Side-chain substitutions in a minibinder against a DUF5675 domain-containing protein

The target, a DUF5675 domain-containing protein, is represented by this sequence: MELTLTRTTKRKGCTLGVLVVDGKEMCDTMEPTWRDLKKERKVKGCTAIPEGRYPVVITLSPKFGKWLPLLLNVPFFEGIRIHAGNLPADTEGCILVGEYNEETRQLECSTLYVRLLKQLIVEAKERGEGVWITVK

The starting binder has this sequence: QRELFLKHLEVVVDIFEEPEKSTKEEAAKAVKELDAVKMPVVIIVDIALNILIDDFGIDYELN

Here is the predicted structure of the unmutated complex.
Amino acid sequence: MELTLTRTTKRKGCTLGVLVVDGKEMCDTMEPTWRDLKKERKVKGCTAIPEGRYPVVITLSPKFGKWLPLLLNVPFFEGIRIHAGNLPADTEGCILVGEYNEETRQLECSTLYVRLLKQLIVEAKERGEGVWITVK
Amino acid sequence: QRELFLKHLEVVVDIFEEPEKSTKEEAAKAVKELDAVKMPVVIIVDIALNILIDDFGIDYELN
Repeated sequence: MELTLTRTTKRKGCTLGVLVVDGKEMCDTMEPTWRDLKKERKVKGCTAIPEGRYPVVITLSPKFGKWLPLLLNVPFFEGIRIHAGNLPADTEGCILVGEYNEETRQLECSTLYVRLLKQLIVEAKERGEGVWITVK
Repeated sequence: QRELFLKHLEVVVDIFEEPEKSTKEEAAKAVKELDAVKMPVVIIVDIALNILIDDFGIDYELN
């Protein structure tokens, strides 16, 4: 299973994108501020993860008390997950998913999209497939 | 239309999370109702619905 996060809008306080699963568009995304980490240092809690292709696993999050997707081998970052959230303040580097509302500038229905994504990952792992996310 | 889609999507996700709590008939209804209101831009739903069709042995063909 191949996830693709394509960043479409880089704003001062957040980065908007689209999540694609096996070539099929699923939902919108929100991350912290995009930075060129070749030119500047990471700002703690305020930096989108670097571009790359990362393995994805499902693990229990102590912070959320839930089984959530976890990205492995992310440079300069620990504990990067895909989880529910509505606003840039709800992430310190994790990927938020949902339906972006341009009027409110918030993600909506985030929990439902996380639940769907989690189950699709579980089904892929049960078929013996690796799960990868490409961040671009 | 969006509210109806999300309502039916939640039912399908509920079944995914705990398939043992649903009958074949309940799963078939959930599949048909979501398929009837899905928007073309949400193609990932077809993958999810085909998984349920296969897992429950539902005699139904997606639109």

All structures and binding effects here are computed predictions that experiments would have to confirm.

Is it true that the binder's Glu17Trp variant binds more poorly than the starting design? Yes, it is predicted to. Glu17, in helix 1, forms a salt bridge with target Arg115 and lies against Gln119. Uncharged tryptophan cannot keep that bridge, and the design has no reliable modelled placement. The start remains the running best.

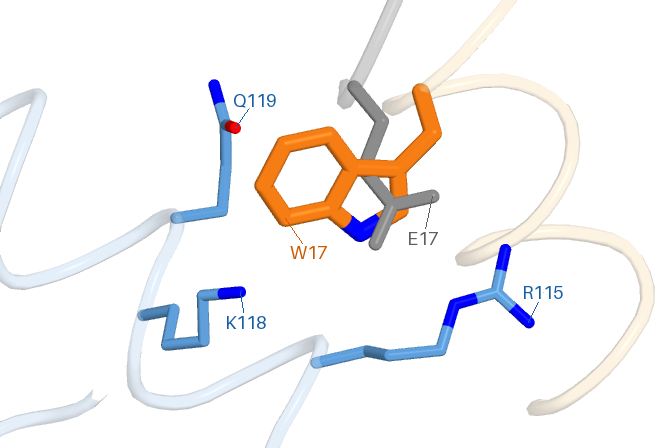
Glu17Trp near target Arg115, Lys118 and Gln119, with the old side chain gray, the new one orange and target residues blue. Here and below, any dashes link polar atoms that lie close in one sampled model; the description keeps to bonds found in a majority of the models.

Does Phe5Ile make the binder stick better? No, predicted binding is worse. Phe5, in helix 1, only grazes target Tyr113, and the isoleucine design cannot be placed with confidence. So faint a contact does not explain the loss.

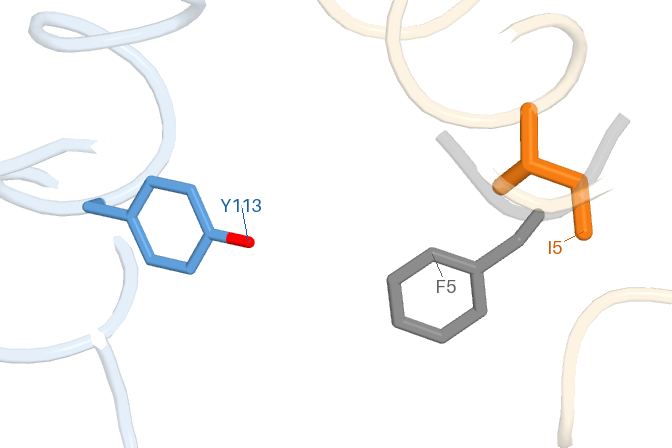
Phe5Ile beside target Tyr113.

Would a design with Phe16Leu and Glu17Met bind more weakly than the running best, or more strongly? More weakly, by prediction. In helix 1, leucine offers less surface than the ring that rests on target Leu116 and Gln119, and methionine lacks the charge to pair with Arg115. The resulting arrangement is uncertain, and either substitution could be responsible.

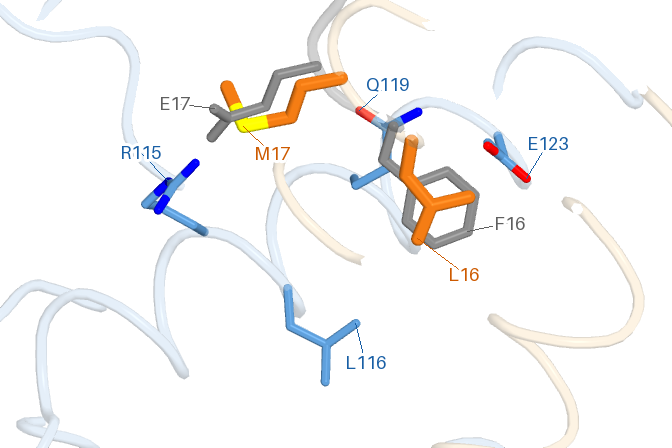
Phe16Leu and Glu17Met with target Arg115, Leu116, Gln119 and Glu123.

Would Arg2Leu tighten or loosen the grip on the target? It is expected to loosen it. Arg2, in helix 1, makes salt bridges with target Glu99 and Glu108. Leucine has no charge to offer this acidic patch, which may be why no dependable complex emerges.

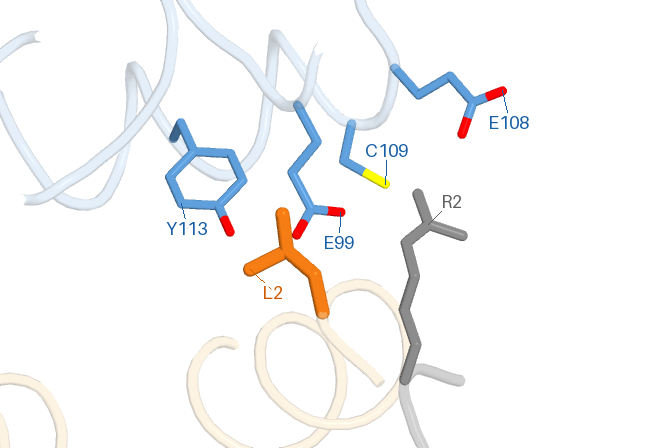
Arg2Leu, laid onto the earlier design's pose, near target Glu99 and Glu108.

Will the target be bound less tightly after Ile43Glu? No, more tightly, according to the prediction. In helix 3, both old and new side chains lie against target Lys24, while binder Arg2 gains packing against target Glu99. An acid plausibly suits a neighboring lysine better, although no salt bridge appears between them. This design becomes the running best.

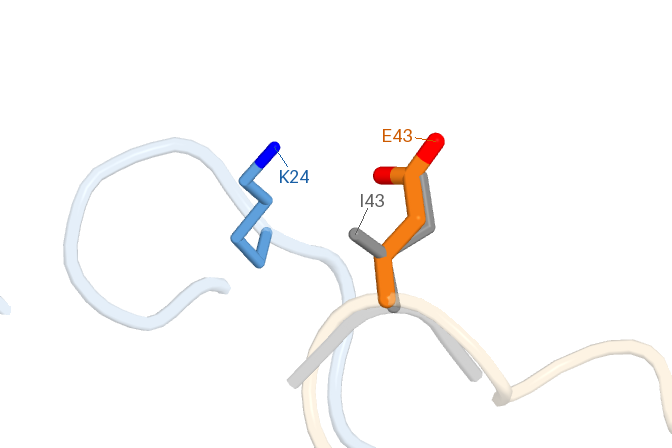
Ile43Glu beside target Lys24.

Is it true that Glu17Ser weakens binding? Yes, predicted binding is far weaker. Serine is neutral and probably too short to replace glutamate against target Arg115 and Gln119. The design has no trustworthy bound model.

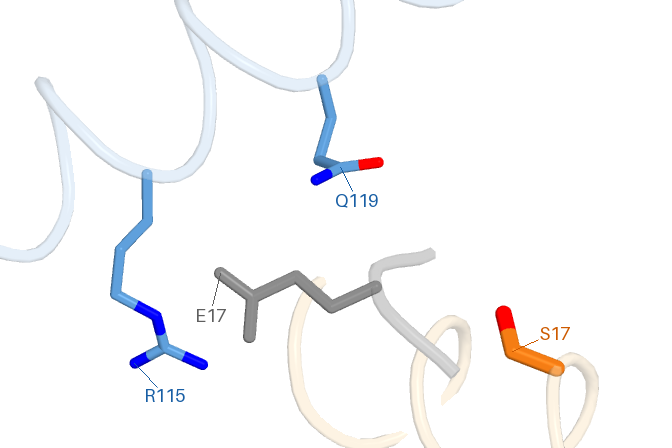
Glu17Ser, overlaid on the earlier design's pose, with target Arg115 and Gln119.

Do Leu9Met and Ile44Asn together improve the binder's hold? No, they make predicted binding much worse. Leu9 in helix 1 touches target Leu112, while Ile44 in helix 3 sits against target Val21, Met26 and Leu120. A polar amide probably suits that hydrophobic patch poorly, but with paired substitutions and no reliable structure, neither can be singled out.

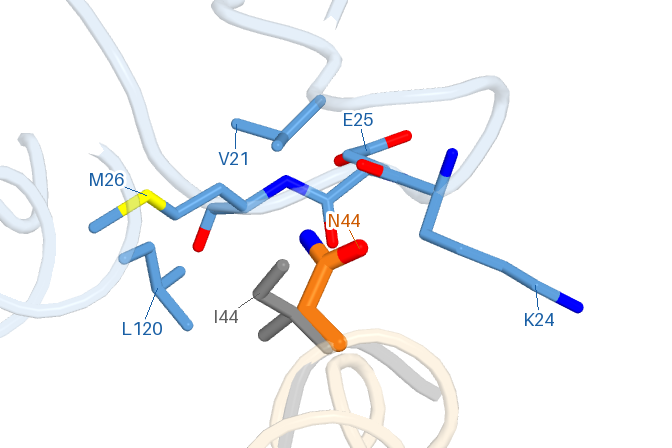
Ile44Asn, laid onto the earlier design's pose, among target Val21, Met26 and Leu120.

Would Val13Met with Phe16Val make binding weaker or stronger? Far weaker, as computed, with no clear placement. In the running best's helix 1, Val13 nestles against target Leu112, Arg115 and Leu116, and binder Phe16 spans target Leu116, Gln119, Leu120 and Glu123. Methionine may crowd the first site, valine may underfill the second, or both.

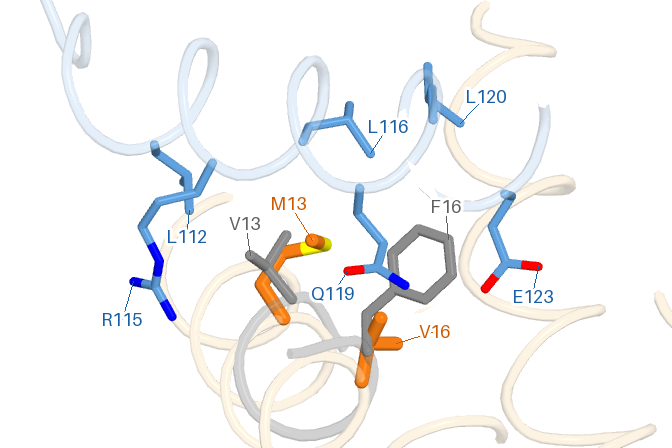
Val13Met and Phe16Val with target Leu112, Leu116 and Leu120.

Would Glu17Thr tighten or loosen the grip? It is predicted to loosen it greatly, leaving the bound arrangement in doubt. Like serine, threonine gives up the reach and charge that let glutamate pair with target Arg115, the likely reason for the loss.

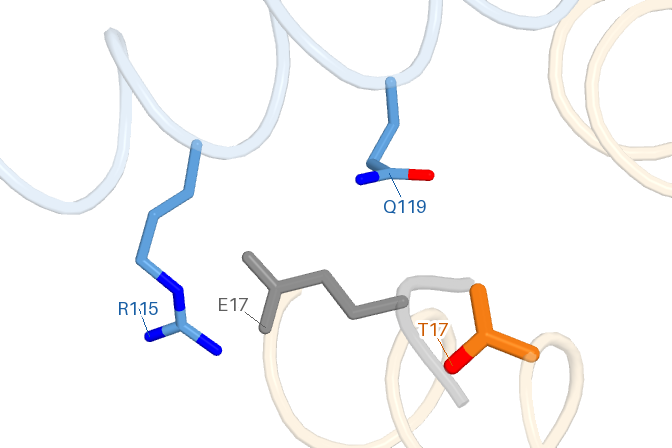
Glu17Thr, overlaid on the earlier design's pose, with target Arg115 and Gln119.

Will the target be held less tightly after Leu9Tyr? Yes, much less tightly in the prediction. Leucine makes a hydrophobic contact with target Leu112. Tyrosine's larger, polar-tipped ring may not fit there, though no convincing complex is available to show this.

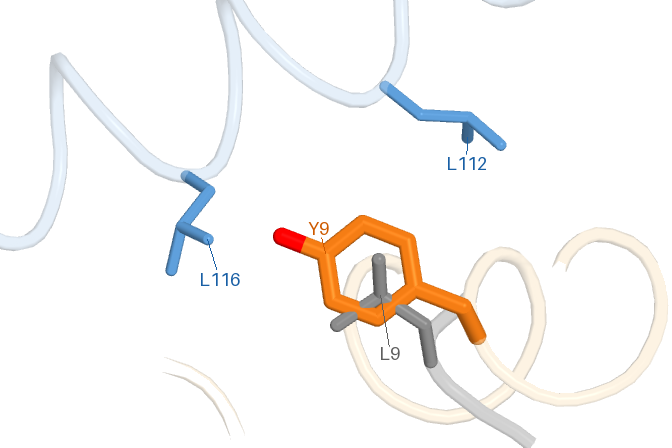
Leu9Tyr near target Leu112 and Leu116.

Is it true that a design with Val41Gly and Asp55Lys binds more poorly? No, it is predicted to bind far more strongly. Asp55 in helix 3 sits near the like-charged target Glu123, whereas lysine forms a salt bridge with it. Binder loop residue Val41 has no lasting contact, while glycine brushes target Glu25, Met26 and Cys27, and binder Glu43 now lies near target Glu25 despite their like charges. Charge reversal and a closer loop may both help. Both substitutions are carried forward.

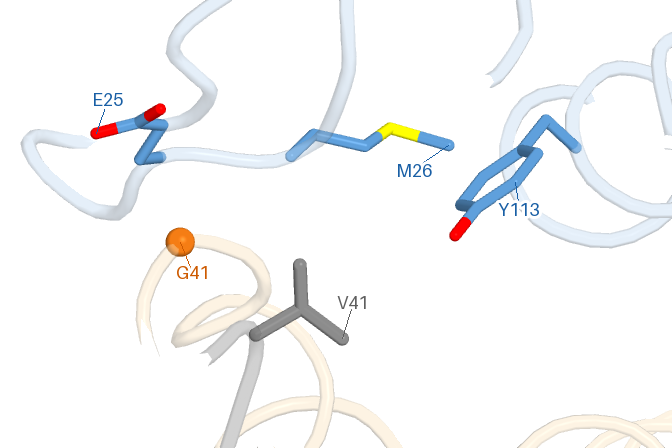
Val41Gly near target Glu25, Met26 and Tyr113.

Does Val13Asn make the binder stick better? No, modelled binding worsens. Asparagine still touches target Arg115 and Leu116 and trades packing against Leu112 for a hydrogen bond to its backbone. However, binder Leu9 loses target Leu112, while binder Glu10 loses its bridge and Glu17 its packing with target Arg115, suggesting that helix 1 seats less well.

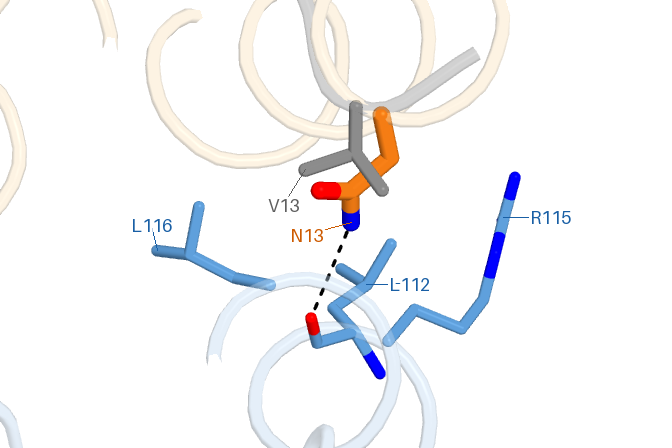
Val13Asn with target Leu112, Arg115 and Leu116.

Would Glu10Ile with Gly41Met make binding weaker or stronger? Weaker, by prediction. Isoleucine in helix 1 keeps the contact with target Leu112 but loses the salt bridge to Arg115, and methionine gives up glycine's light loop contacts. Either loss could matter.

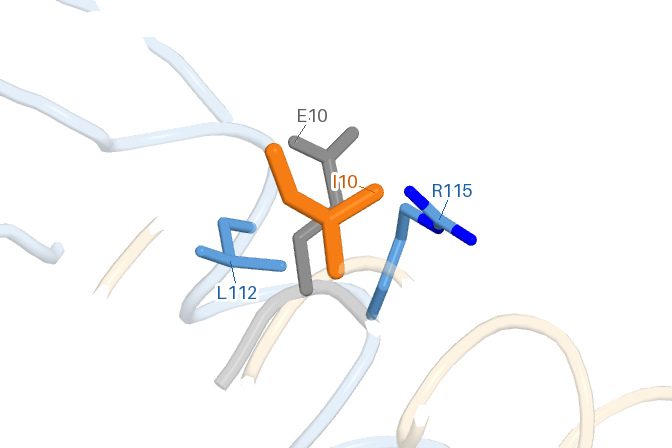
Glu10Ile beside target Leu112 and Arg115.

Would Gly41Lys tighten or loosen the grip? The computed grip loosens. Lysine only skims target Glu25, and binder Glu17 no longer rests against target Arg115. Binder Glu43 leaves the like-charged target Glu25 without net benefit, so the loop may fit best with no side chain here.

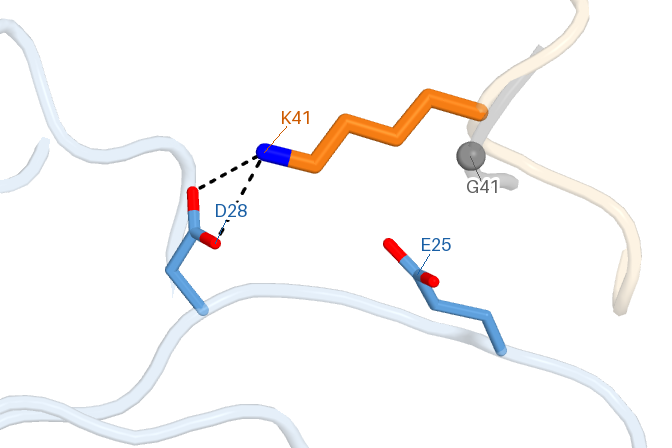
Gly41Lys near target Glu25 and Asp28.

Will the target be bound less tightly after Arg2Asn? Yes, that is the prediction. Arginine bridges to target Glu99 and Glu108, whereas asparagine makes no persistent contact. As with leucine, losing the long, positive side chain is the likely cost.

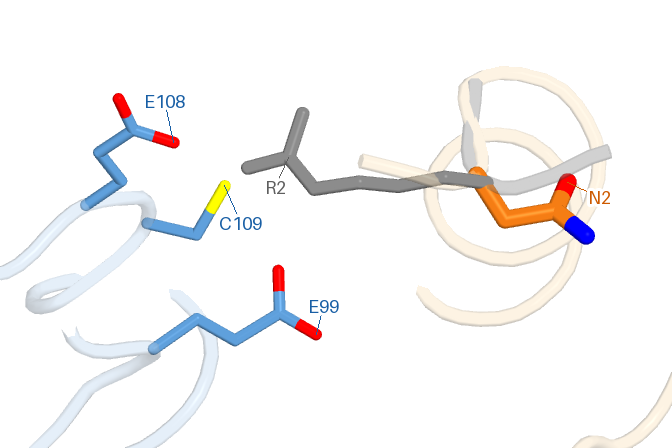
Arg2Asn near target Glu99, Glu108 and Cys109.

Is it true that Ile47Tyr weakens binding? No, predicted binding is comparable. Tyrosine in helix 3 keeps the contact with target Lys24, reaches Leu120 and hydrogen-bonds to Arg127. But binder Glu43 and Ile44 lose their backbone hydrogen bonds to target Glu25, perhaps cancelling the gain. The running best is unchanged.

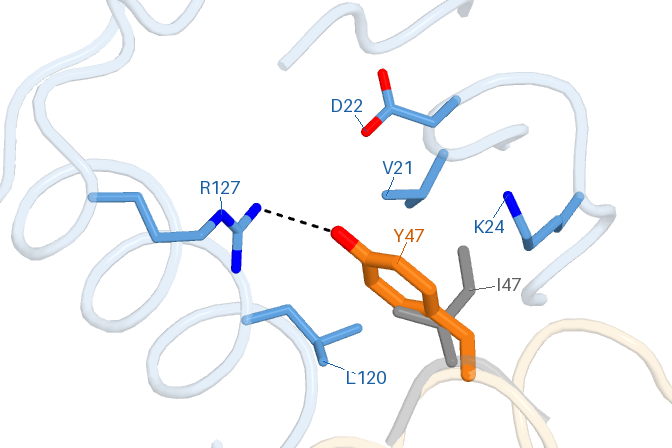
Ile47Tyr with target Lys24, Leu120 and Arg127.

Do Leu6Arg and Glu17Leu improve the hold? No, predicted binding is worse. In helix 1, Arg6 keeps the contact with target Cys109 and bridges to Glu99 and Glu108, and binder Leu9 and Val42 gain contact with target Tyr113. Yet binder positions 10 and 17 lose their bridges to target Arg115, and binder Arg2 its bridge to target Glu108. These losses apparently dominate.

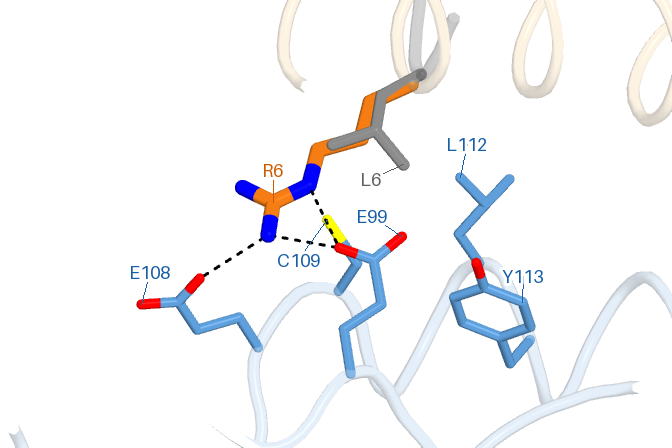
Leu6Arg near target Glu99, Glu108 and Cys109.

Would the Ile47Asp design bind more weakly or more strongly? More strongly, as modelled. Aspartate still lies against target Lys24 and adds a salt bridge to it. Since tyrosine gives no net gain, a smaller, polar side chain may suit this spot. This design becomes the running best.

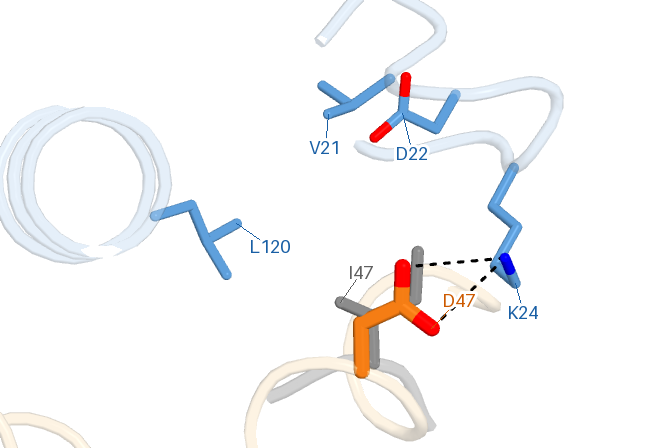
Ile47Asp near target Lys24 and Leu120.

Would Asp47Thr tighten or loosen the grip? Neither, by prediction. Threonine loses the bridge and only grazes target Lys24 and Leu120, and binder Ile44 also loses touch with Lys24. The contacts do not explain why this costs so little, though being small and polar may matter more here than charge. Asp47 stays.

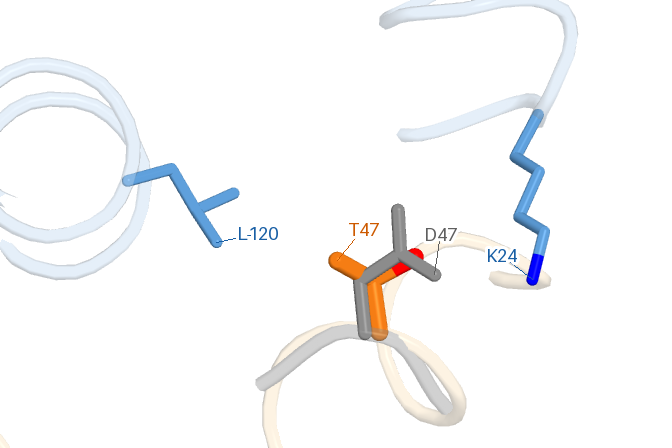
Asp47Thr beside target Lys24 and Leu120.

The best design overall carries Val41Gly, Ile43Glu, Ile47Asp and Asp55Lys, and is predicted to bind far better than the start: QRELFLKHLEVVVDIFEEPEKSTKEEAAKAVKELDAVKMPGVEIVDDALNILIDKFGIDYELN

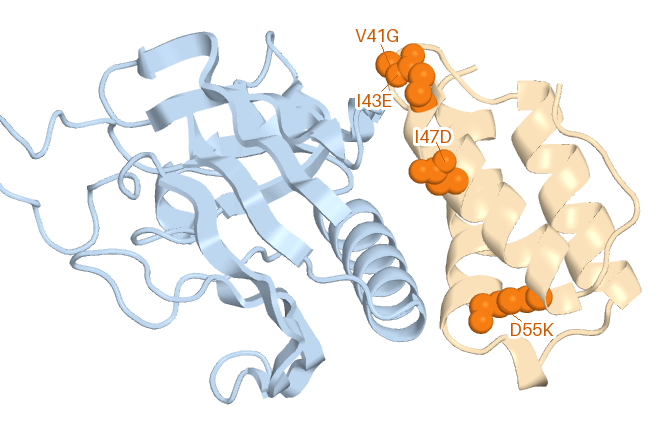
The final complex, with the target pale blue, the binder pale orange and side chains that differ from the start as orange spheres.

The predictions favor a hydrophobic center, with binder Leu9, Val13 and Phe16 along target Leu112, Leu116 and Leu120, and binder Ile44 against target Val21 and Met26. Around it they favor complementary charges: binder Arg2 at target Glu99, binder Glu10, Asp14 and Glu17 at target Arg115, and binder Lys55 at target Glu123. Acids are predicted to do better than isoleucine at binder positions 43 and 47, although 47 also tolerates threonine. The predictions also favor keeping the binder's Phe5 and Gly41, and avoiding neutral residues at 2 and 17, tyrosine at 9, asparagine at 13 and long side chains at 41.